# Mutating a nanobody against a Microbacterium DUF1801 protein

The starting design was a 120-residue nanobody that met its target, a DUF1801 domain-containing protein from Microbacterium, with all three CDR loops. The structures were computed rather than measured, so every effect on binding is a prediction.

Target sequence: MPSDTTVDEALDRATGPRHDEVNDLLELFQDVTQQPPVVWADRIVGFGQYEYAYDSGREGIAPEIAFSSGATHTLYLVEGFADRWPDLLDRLGPHRTSIACLYLTRLSTVDRDVLREILERSLAAVRDGREANR

Starting nanobody: QVQLQESGGGLVQAGGSLRLSCAASGSNVEISLMDWDRQAPGKQRELVATINMFRQISYADSVKGRFTISRDNAKNTVYLQMNSLKPEDTAVYYCNAFLNLWSSDEDVYWGQGTQVTVSS

Predicted complex (target, then binder):
Amino acid sequence: MPSDTTVDEALDRATGPRHDEVNDLLELFQDVTQQPPVVWADRIVGFGQYEYAYDSGREGIAPEIAFSSGATHTLYLVEGFADRWPDLLDRLGPHRTSIACLYLTRLSTVDRDVLREILERSLAAVRDGREANR
Amino acid sequence: QVQLQESGGGLVQAGGSLRLSCAASGSNVEISLMDWDRQAPGKQRELVATINMFRQISYADSVKGRFTISRDNAKNTVYLQMNSLKPEDTAVYYCNAFLNLWSSDEDVYWGQGTQVTVSS
Repeated sequence: MPSDTTVDEALDRATGPRHDEVNDLLELFQDVTQQPPVVWADRIVGFGQYEYAYDSGREGIAPEIAFSSGATHTLYLVEGFADRWPDLLDRLGPHRTSIACLYLTRLSTVDRDVLREILERSLAAVRDGREANR
Repeated sequence: QVQLQESGGGLVQAGGSLRLSCAASGSNVEISLMDWDRQAPGKQRELVATINMFRQISYADSVKGRFTISRDNAKNTVYLQMNSLKPEDTAVYYCNAFLNLWSSDEDVYWGQGTQVTVSS
């Protein structure tokens, strides 16, 4: 979906102390993916792109990994990441998870090396799954 | 658990408009993909429109330019605006929700359906 929102505008949605953390997230995601940031849905900073298409006819595009920042940092990761890498999540620091999202109240409270590893594994899984599920 | 409730169906003359709604309830669930299907009497269920959490949208060719899908994250609701309706659009319309984008996992939730009838 084309968006008029700039990366800076999307990052300005962060509130409180997360405003000081968004550039660190931006740099981390760029470094892990080697891709430029692209804004999705006026607020999500995505990196990379892939197409999906199911036999049912459902299809679309999505970023390979992404984040958005507001009252929390929401990281958009491969489905099932928490079940795939529970040991990494145990060492990460405070967080919540859903099927495809990692929620951080603060970047300052998590282990940056552990976070980087999670991002790298998520990215690799999306790229490998895309090749396997053509 | 997620429950989906469609609404907004009804009887409308050809050329008219309807707006369908699909509200998700039960628990706070982040939904990766939502779509609308329809099934006319004696026909197979067909995909009408999809929208993912990144607001990327796809339409069936038969509805492009006439139907618009959108979502309201604050209300956990997806909408289908149907304009320039034709008798061929007569069907039961179903809303579906998927919790992930990349697997054929069984985390698919289905609504009960809402009837749309377009008279000539």

Numbering is sequential along each chain, not by an antibody scheme. In CDR1, Glu30 hydrogen-bonded to target Tyr103 and Asp35 formed a salt bridge with target Arg58. In CDR2, Phe54 lay in a hydrophobic patch of target Trp40, Ile44, Ala62, Pro63 and Tyr76. CDR3 reached target Tyr50, Tyr52, Tyr54 and Glu79.

Each variant was built on and compared with the template, the best design up to that point. All mutations were in the binder.

## 1. Trp102Leu

Trp102 in CDR3 packed against target Tyr50, Val78, Glu79 and Val126. With leucine there, the predicted grip tightened, and this variant became the template.

Leu102 kept target Tyr50 and Val126. Binder Ser32 gained a hydrogen bond to target Glu79, and the binder's Leu101 backbone switched its bond from target Tyr54 to Glu79. Removing the bulky ring may have freed that carboxylate for polar partners.

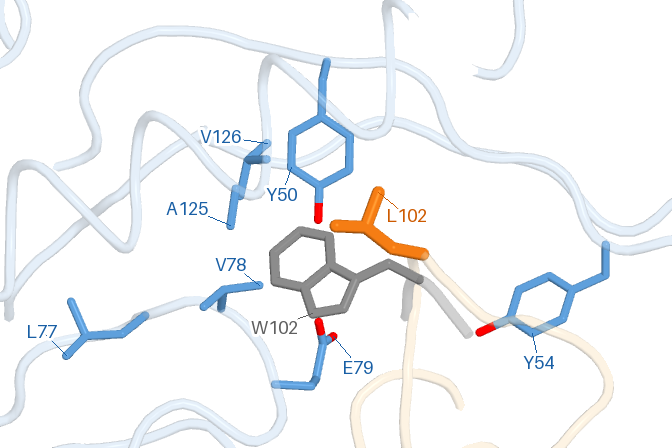
Trp102Leu near target Tyr50, Glu79 and Val126, with the old side chain gray, the new one orange and target residues blue. Each close-up shows one of several predicted models, with close polar atoms joined by dashes; the description keeps to bonds found in a majority of the models.

## 2. Asn96Glu and Asp105Tyr

In CDR3, Asn96 grazed target Arg58, while Asp105 had no lasting contact. The pair was flagged for a large predicted affinity loss and dropped.

Neither new residue held the target. Binder Leu33 and Phe98 lost target Tyr54, and binder Asp35 stopped packing against target Arg58, suggesting an indirect disturbance of the loops.

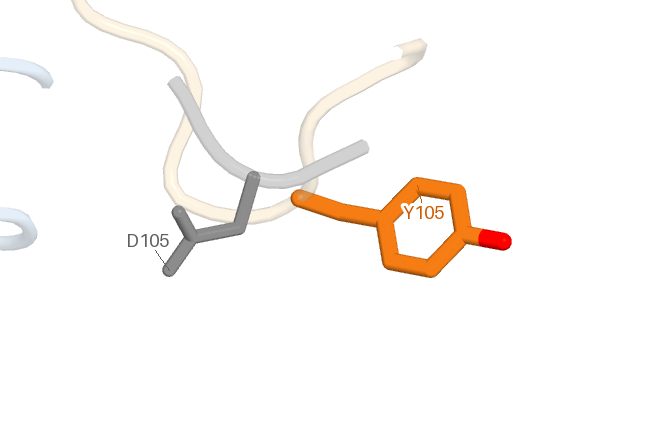
Asp105Tyr, with the old binder overlaid on the new pose and no target residue near enough to draw.

## 3. Phe54Trp, Arg55Lys, Leu101Tyr and Leu102Lys

In CDR2, Phe54 occupied the hydrophobic patch and Arg55 touched target Ala41. In CDR3, Leu101 contacted target Tyr52 and Glu79, and Leu102 target Tyr50 and Val126. This variant was predicted to bind far less well than the template and was discarded.

No reliable pose emerged. Larger rings may have crowded the interface, or lysine may have suited a nonpolar site poorly.

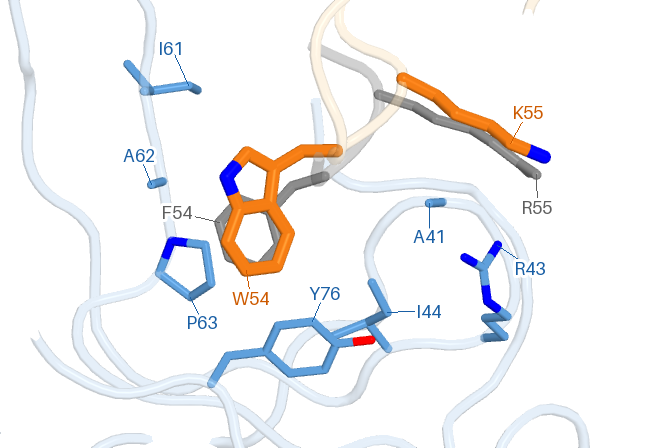
Phe54Trp and Arg55Lys near target Ala41, Ile44, Pro63 and Tyr76.

## 4. Asp35Asn and Phe54His

Asp35 paired with target Arg58, and Phe54 sat among the patch's nonpolar side chains. The modeled grip loosened sharply, so the template stayed.

The binder could not be placed with confidence. Asparagine lacks the charge for a salt bridge and histidine is more polar than phenylalanine, so either could have been responsible.

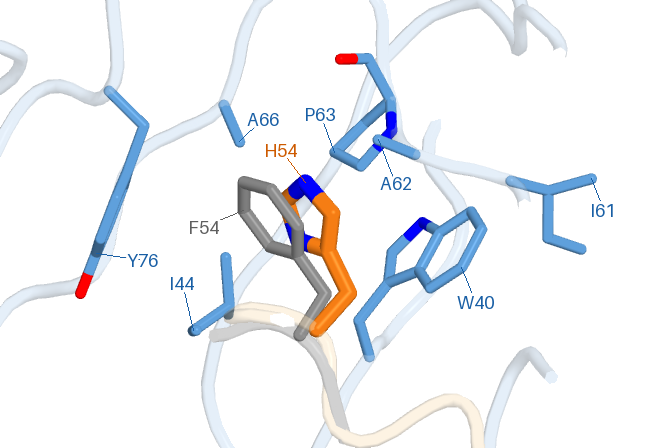
Phe54His overlaid on the template's pose, near target Trp40, Ile44 and Tyr76.

## 5. Phe54Trp, Gln56Arg, Asn96Trp and Ser104Val

Next to Phe54 and its patch, Gln56 touched target Gly60 and hydrogen-bonded to the target's Ile61 backbone. Asn96 brushed target Arg58, and Ser104 in CDR3 had no steady partner. The prediction flagged a large affinity loss, and the set was dropped.

The pose was uncertain. All four replacements added bulk, which may have prevented a close fit.

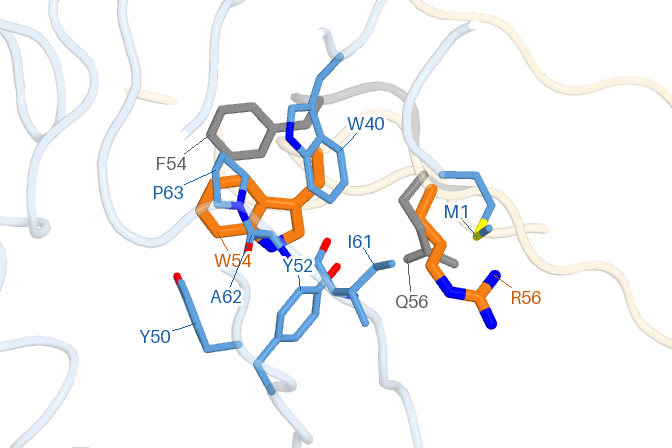
Phe54Trp and Gln56Arg overlaid on the template's pose, near target Met1, Trp40 and Ile61.

## 6. Leu33Asn and Asn96Asp

Leu33 in CDR1 rested on target Tyr54 and Arg58, the arginine that Asn96 grazed. The variant fell far short of the template in predicted binding and was set aside.

It had no dependable pose. Losing leucine's nonpolar surface may have hurt, as may placing another acid near binder Asp35.

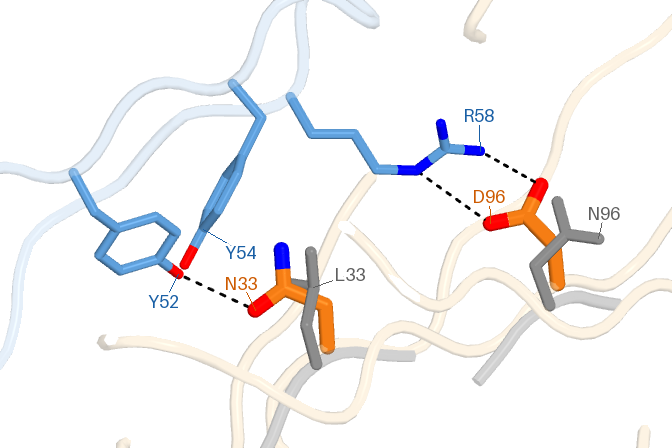
Leu33Asn and Asn96Asp near target Tyr52, Tyr54 and Arg58.

## 7. Leu101Phe

Leu101 packed against target Tyr52, with its backbone bonded to target Glu79. Phenylalanine loosened the predicted grip and was not kept.

Phe101 still met Tyr52 but lost the backbone bond, although binder Asn100 gained a bond to Glu79. Binder Val29, Gln56 and Leu102 lost packing on target Ile99, Gly60 and Val126, respectively. The rigid ring probably shifted how the binder sat.

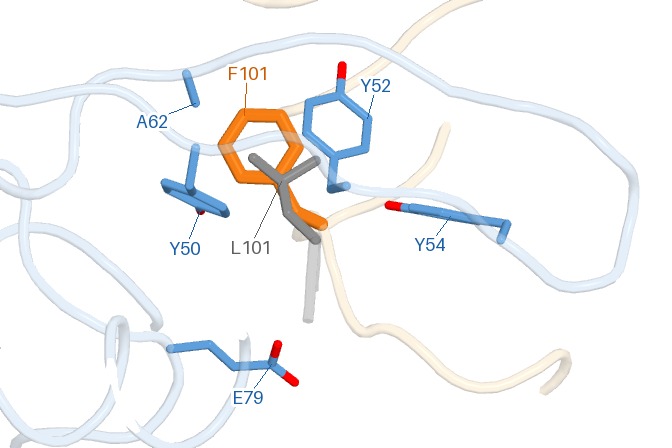
Leu101Phe near target Tyr50, Tyr52, Tyr54 and Glu79.

## 8. Phe54Met, Arg55Met, Gln56Phe and Ser104Gln

The three CDR2 residues covered the hydrophobic patch and target Ala41, Gly60 and Ile61, while Ser104 made no steady contact. This set was flagged for a steep drop in predicted affinity and discarded.

No convincing pose was found. Methionine may have filled the patch less well than a flat ring, though the other changes could equally have contributed.

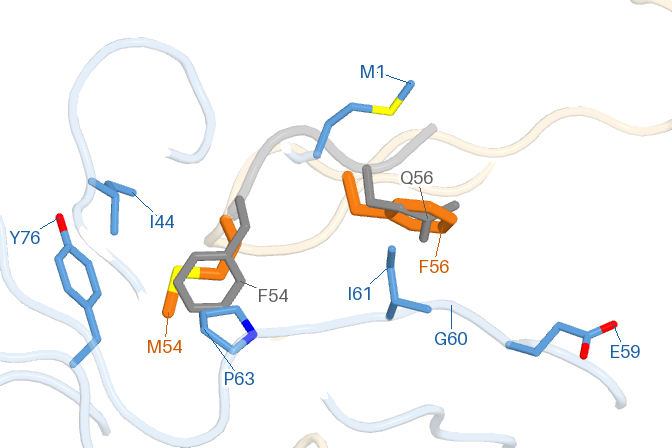
Phe54Met and Gln56Phe near target Ile44, Gly60, Ile61 and Tyr76.

## 9. Asn28Phe and Glu30Phe

In CDR1, Asn28 skimmed target Thr97, Ser98 and Ile99, while Glu30 packed against target Cys101 and hydrogen-bonded to target Tyr103. The variant underperformed the template in predicted binding and was dropped.

Phe28 found no steady partner. Phe30 touched target Ala100 and Cys101 but gave up the hydrogen bond, which the added packing apparently did not repay.

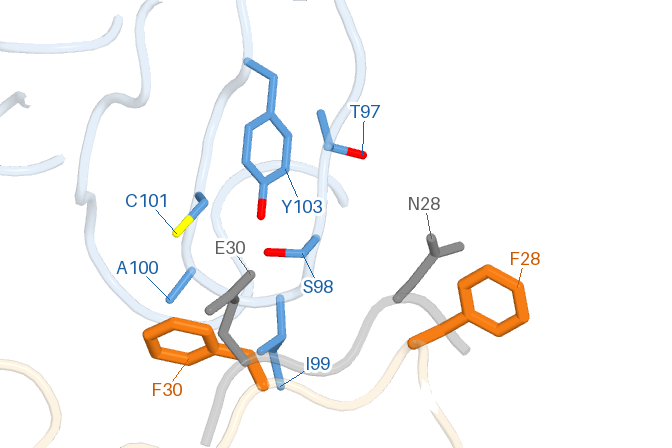
Glu30Phe and Asn28Phe near target Ser98, Ala100, Cys101 and Tyr103.

## 10. Ser32Pro, Phe54Val, Leu99Ile and Ser104Gly

Ser32 bonded to target Glu79, Phe54 filled the patch, Leu99 in CDR3 touched target Ile99, and Ser104 lacked a partner. The computed grip became far looser, leaving the template unchanged.

The binder's placement was unresolved. Valine may have been too short for the patch, and proline and glycine could have altered the loop shapes.

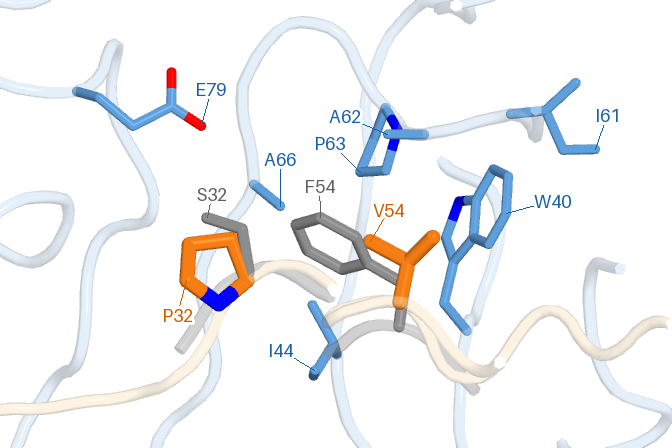
Phe54Val and Ser32Pro overlaid on the template's pose, near target Trp40, Ile44 and Glu79.

## 11. Gln56Ser and Ser103Arg

Gln56 lay against target Gly60 and Ile61, bonding to the latter's backbone, and Ser103 in CDR3 had no stable contact. The pair was flagged for a predicted affinity gain and became the template.

Ser56 kept both the bond and the packing with Ile61, while Arg103 only grazed target Tyr54. New hydrogen bonds joined the backbones of binder Phe54 and target Met1, and the binder's Leu101 backbone and target Tyr54. The shorter serine may have let CDR2 settle closer, but its effect was not isolated.

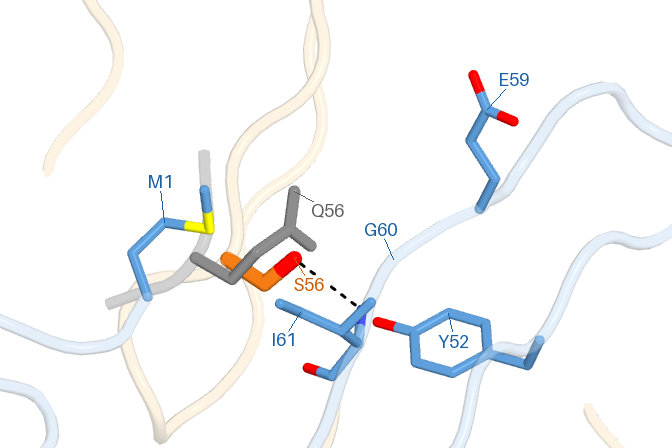
Gln56Ser near target Met1, Gly60 and Ile61.

## 12. Phe54Glu and Leu101Glu

Phe54 packed into the patch and Leu101 against target Tyr52, and both made backbone hydrogen bonds. This variant was predicted to trail the template by a wide margin and was discarded.

No trustworthy pose remained. Burying carboxylates against nonpolar surfaces was probably costly, and target Glu79 may also have repelled Glu101.

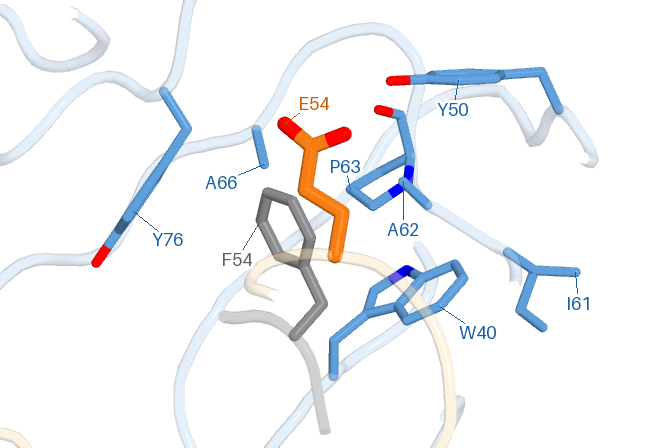
Phe54Glu overlaid on the template's pose, near target Trp40, Pro63 and Tyr76.

## 13. Ser32Leu and Phe98Asn

Ser32 in CDR1 hydrogen-bonded to target Glu79, and Phe98 in CDR3 packed against target Arg58. The predicted grip tightened, and both mutations entered the template.

Leu32 merely brushed target Ala100 and Cys101, and Asn98 had no steady contact. Binder Glu30 gained packing on target Tyr103, but the contacts did not clearly explain the improvement.

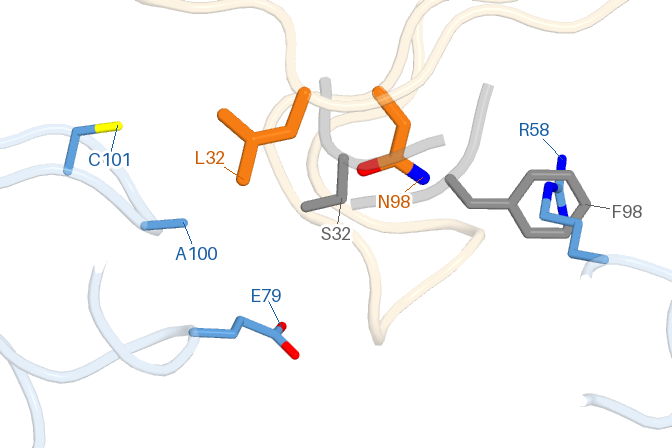
Ser32Leu and Phe98Asn near target Arg58, Glu79, Ala100 and Cys101.

## 14. Leu99Trp and Asn100Arg

In CDR3, Leu99 lightly touched target Ile99 and Ala100, while Asn100 packed against target Glu79 and Ile99. The prediction flagged an affinity loss, and neither mutation was kept.

Trp99 packed on target Ile99. Arg100 touched Glu79 without forming a salt bridge, and its backbone bonded to target Tyr54. Other contacts appeared too, but binder Glu30 lost its packing on target Cys101 and Tyr103, which may have outweighed them.

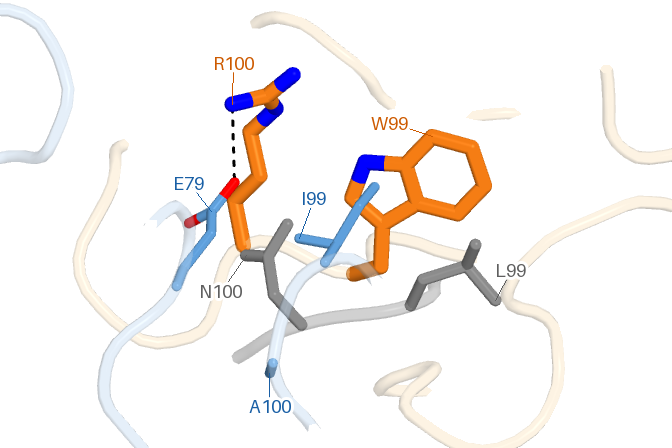
Asn100Arg and Leu99Trp near target Glu79, Ile99 and Ala100.

## 15. Ser58Asn

Ser58 in CDR2 hydrogen-bonded to target Glu59. With asparagine, the binder roughly matched the template in predicted binding, so serine stayed.

Asn58 packed against Glu59 and bonded to its backbone, apparently trading one polar contact for another of similar worth.

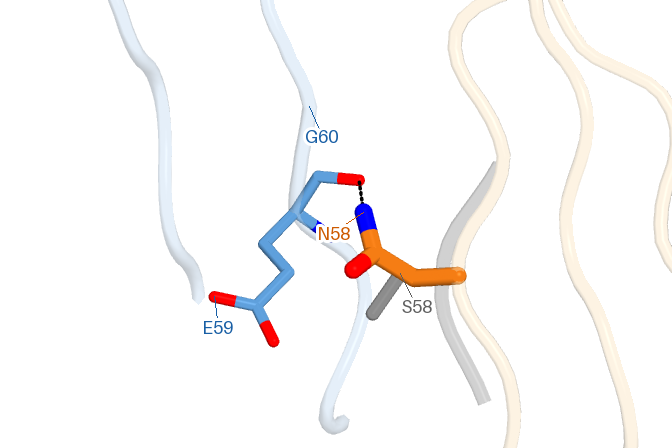
Ser58Asn near target Glu59 and Gly60.

## 16. Ser56Leu and Asn100Leu

Ser56 bonded to the target's Ile61 backbone, and Asn100 lay against target Glu79 and Ile99. The modeled grip loosened greatly, and the pair was dropped.

The pose could not be established. Leucine's side chain cannot hydrogen-bond, so it may have left polar target groups unsatisfied at either site.

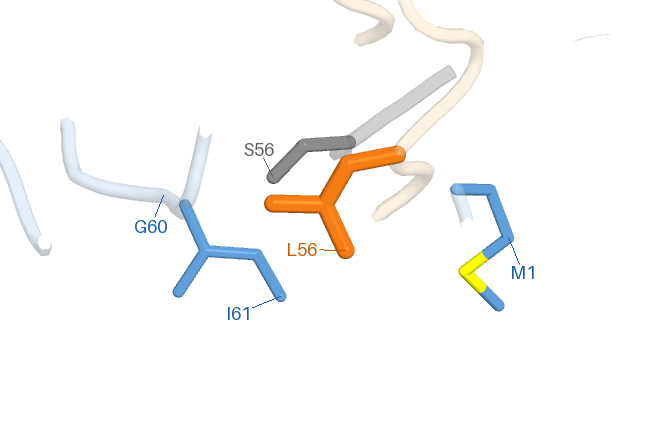
Ser56Leu near target Met1, Gly60 and Ile61.

## 17. Asn28Asp, Val29Asp, Met53Ile and Arg55Gly

In CDR1, Asn28 grazed target Arg96 and Val29 packed against target Ser98 and Tyr103. In CDR2, Met53 touched target Ile44, while Arg55 contacted target Met1 and Ala41 and formed a salt bridge with target Asp42. The set was flagged for a predicted affinity gain and became the template.

Asp29 formed a salt bridge with target Arg96, which Asp28 only brushed. Ile53 kept Ile44, Gly55 gave up the Asp42 bridge, and binder Glu30 gained packing and a hydrogen bond with target Tyr76. Better charge pairing in CDR1 was a plausible reason, though no mutation was tested alone.

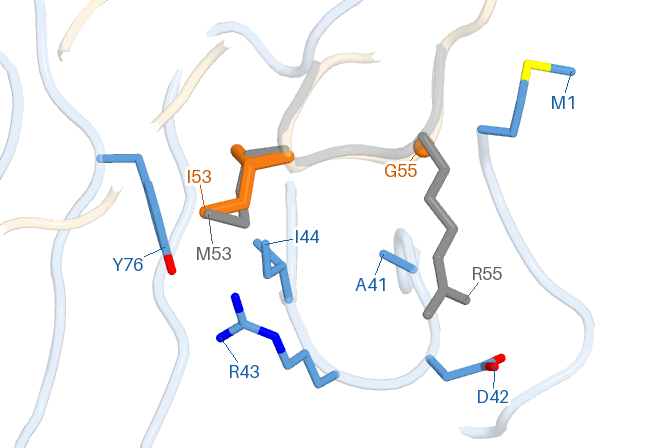
Met53Ile and Arg55Gly near target Ala41, Asp42, Ile44 and Tyr76.

## 18. Gly55Met and Ile57Ala

In CDR2, Gly55 skimmed target Met1 and Ala41, and Ile57 had no lasting contact. The variant was about level with the template in predicted binding and was not adopted.

Met55 packed on Ala41, and Ala57 remained without a partner. Binder Arg103 reached target Arg58, and binder Ser58 moved its bond to the backbone of target Glu59. These changes seemed to add little overall.

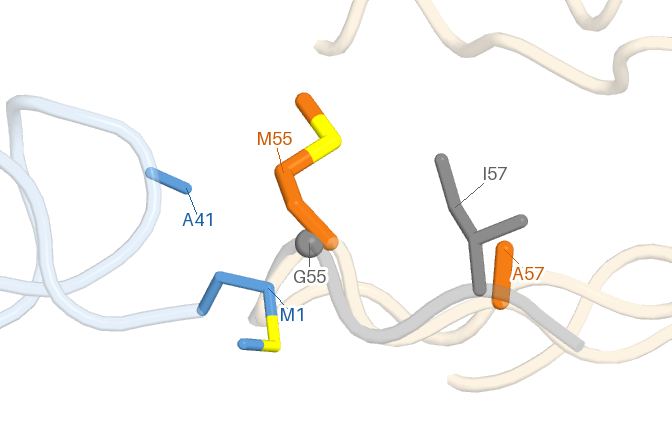
Gly55Met and Ile57Ala near target Met1 and Ala41.

## The resulting design

Variant 17 was the best overall, with a confidently modeled interface and far better predicted binding than the start. It carried Asn28Asp, Val29Asp, Ser32Leu, Met53Ile, Arg55Gly, Gln56Ser, Phe98Asn, Trp102Leu and Ser103Arg.

Final nanobody: QVQLQESGGGLVQAGGSLRLSCAASGSDDEILLMDWDRQAPGKQRELVATINIFGSISYADSVKGRFTISRDNAKNTVYLQMNSLKPEDTAVYYCNANLNLLRSDEDVYWGQGTQVTVSS

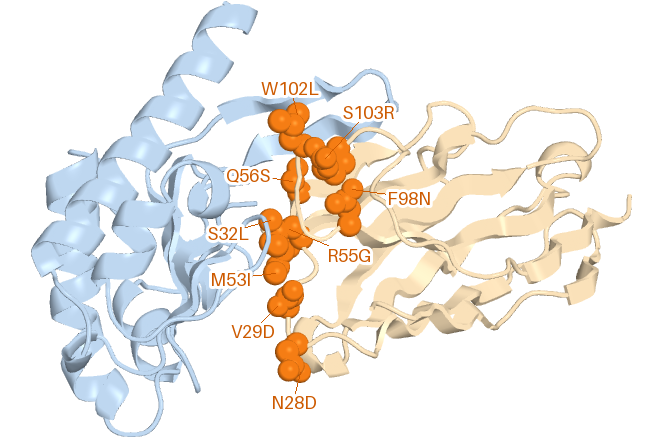
The final complex, with the target pale blue, the binder pale orange and side chains that differ from the start as orange spheres.

## What this target wants from a binder

The predictions favored acids facing the target's arginines. In the final model, binder Asp29 paired with target Arg96, Glu30 with target Arg43, and Asp35 and framework Asp37 with target Arg58. Binder Glu30 also engaged target Tyr76 and Tyr103.

In CDR2, they favored Phe54 in the hydrophobic patch, with Ile53 against target Ile44. Every variant replacing Phe54 fared far worse, although each carried other mutations. Small polar side chains at binder positions 52, 56 and 58 supplied hydrogen bonds to target Tyr52, Glu59 and the Ile61 backbone.

In CDR3, leucine was preferred to the aromatic alternative in single mutations at both 101 and 102, where the two leucines finally rested on target Tyr52 and Tyr54. The predictions argued against large rings there, and more tentatively against bulk at binder position 56, charges on nonpolar surfaces and changes that weakened binder Glu30's contacts.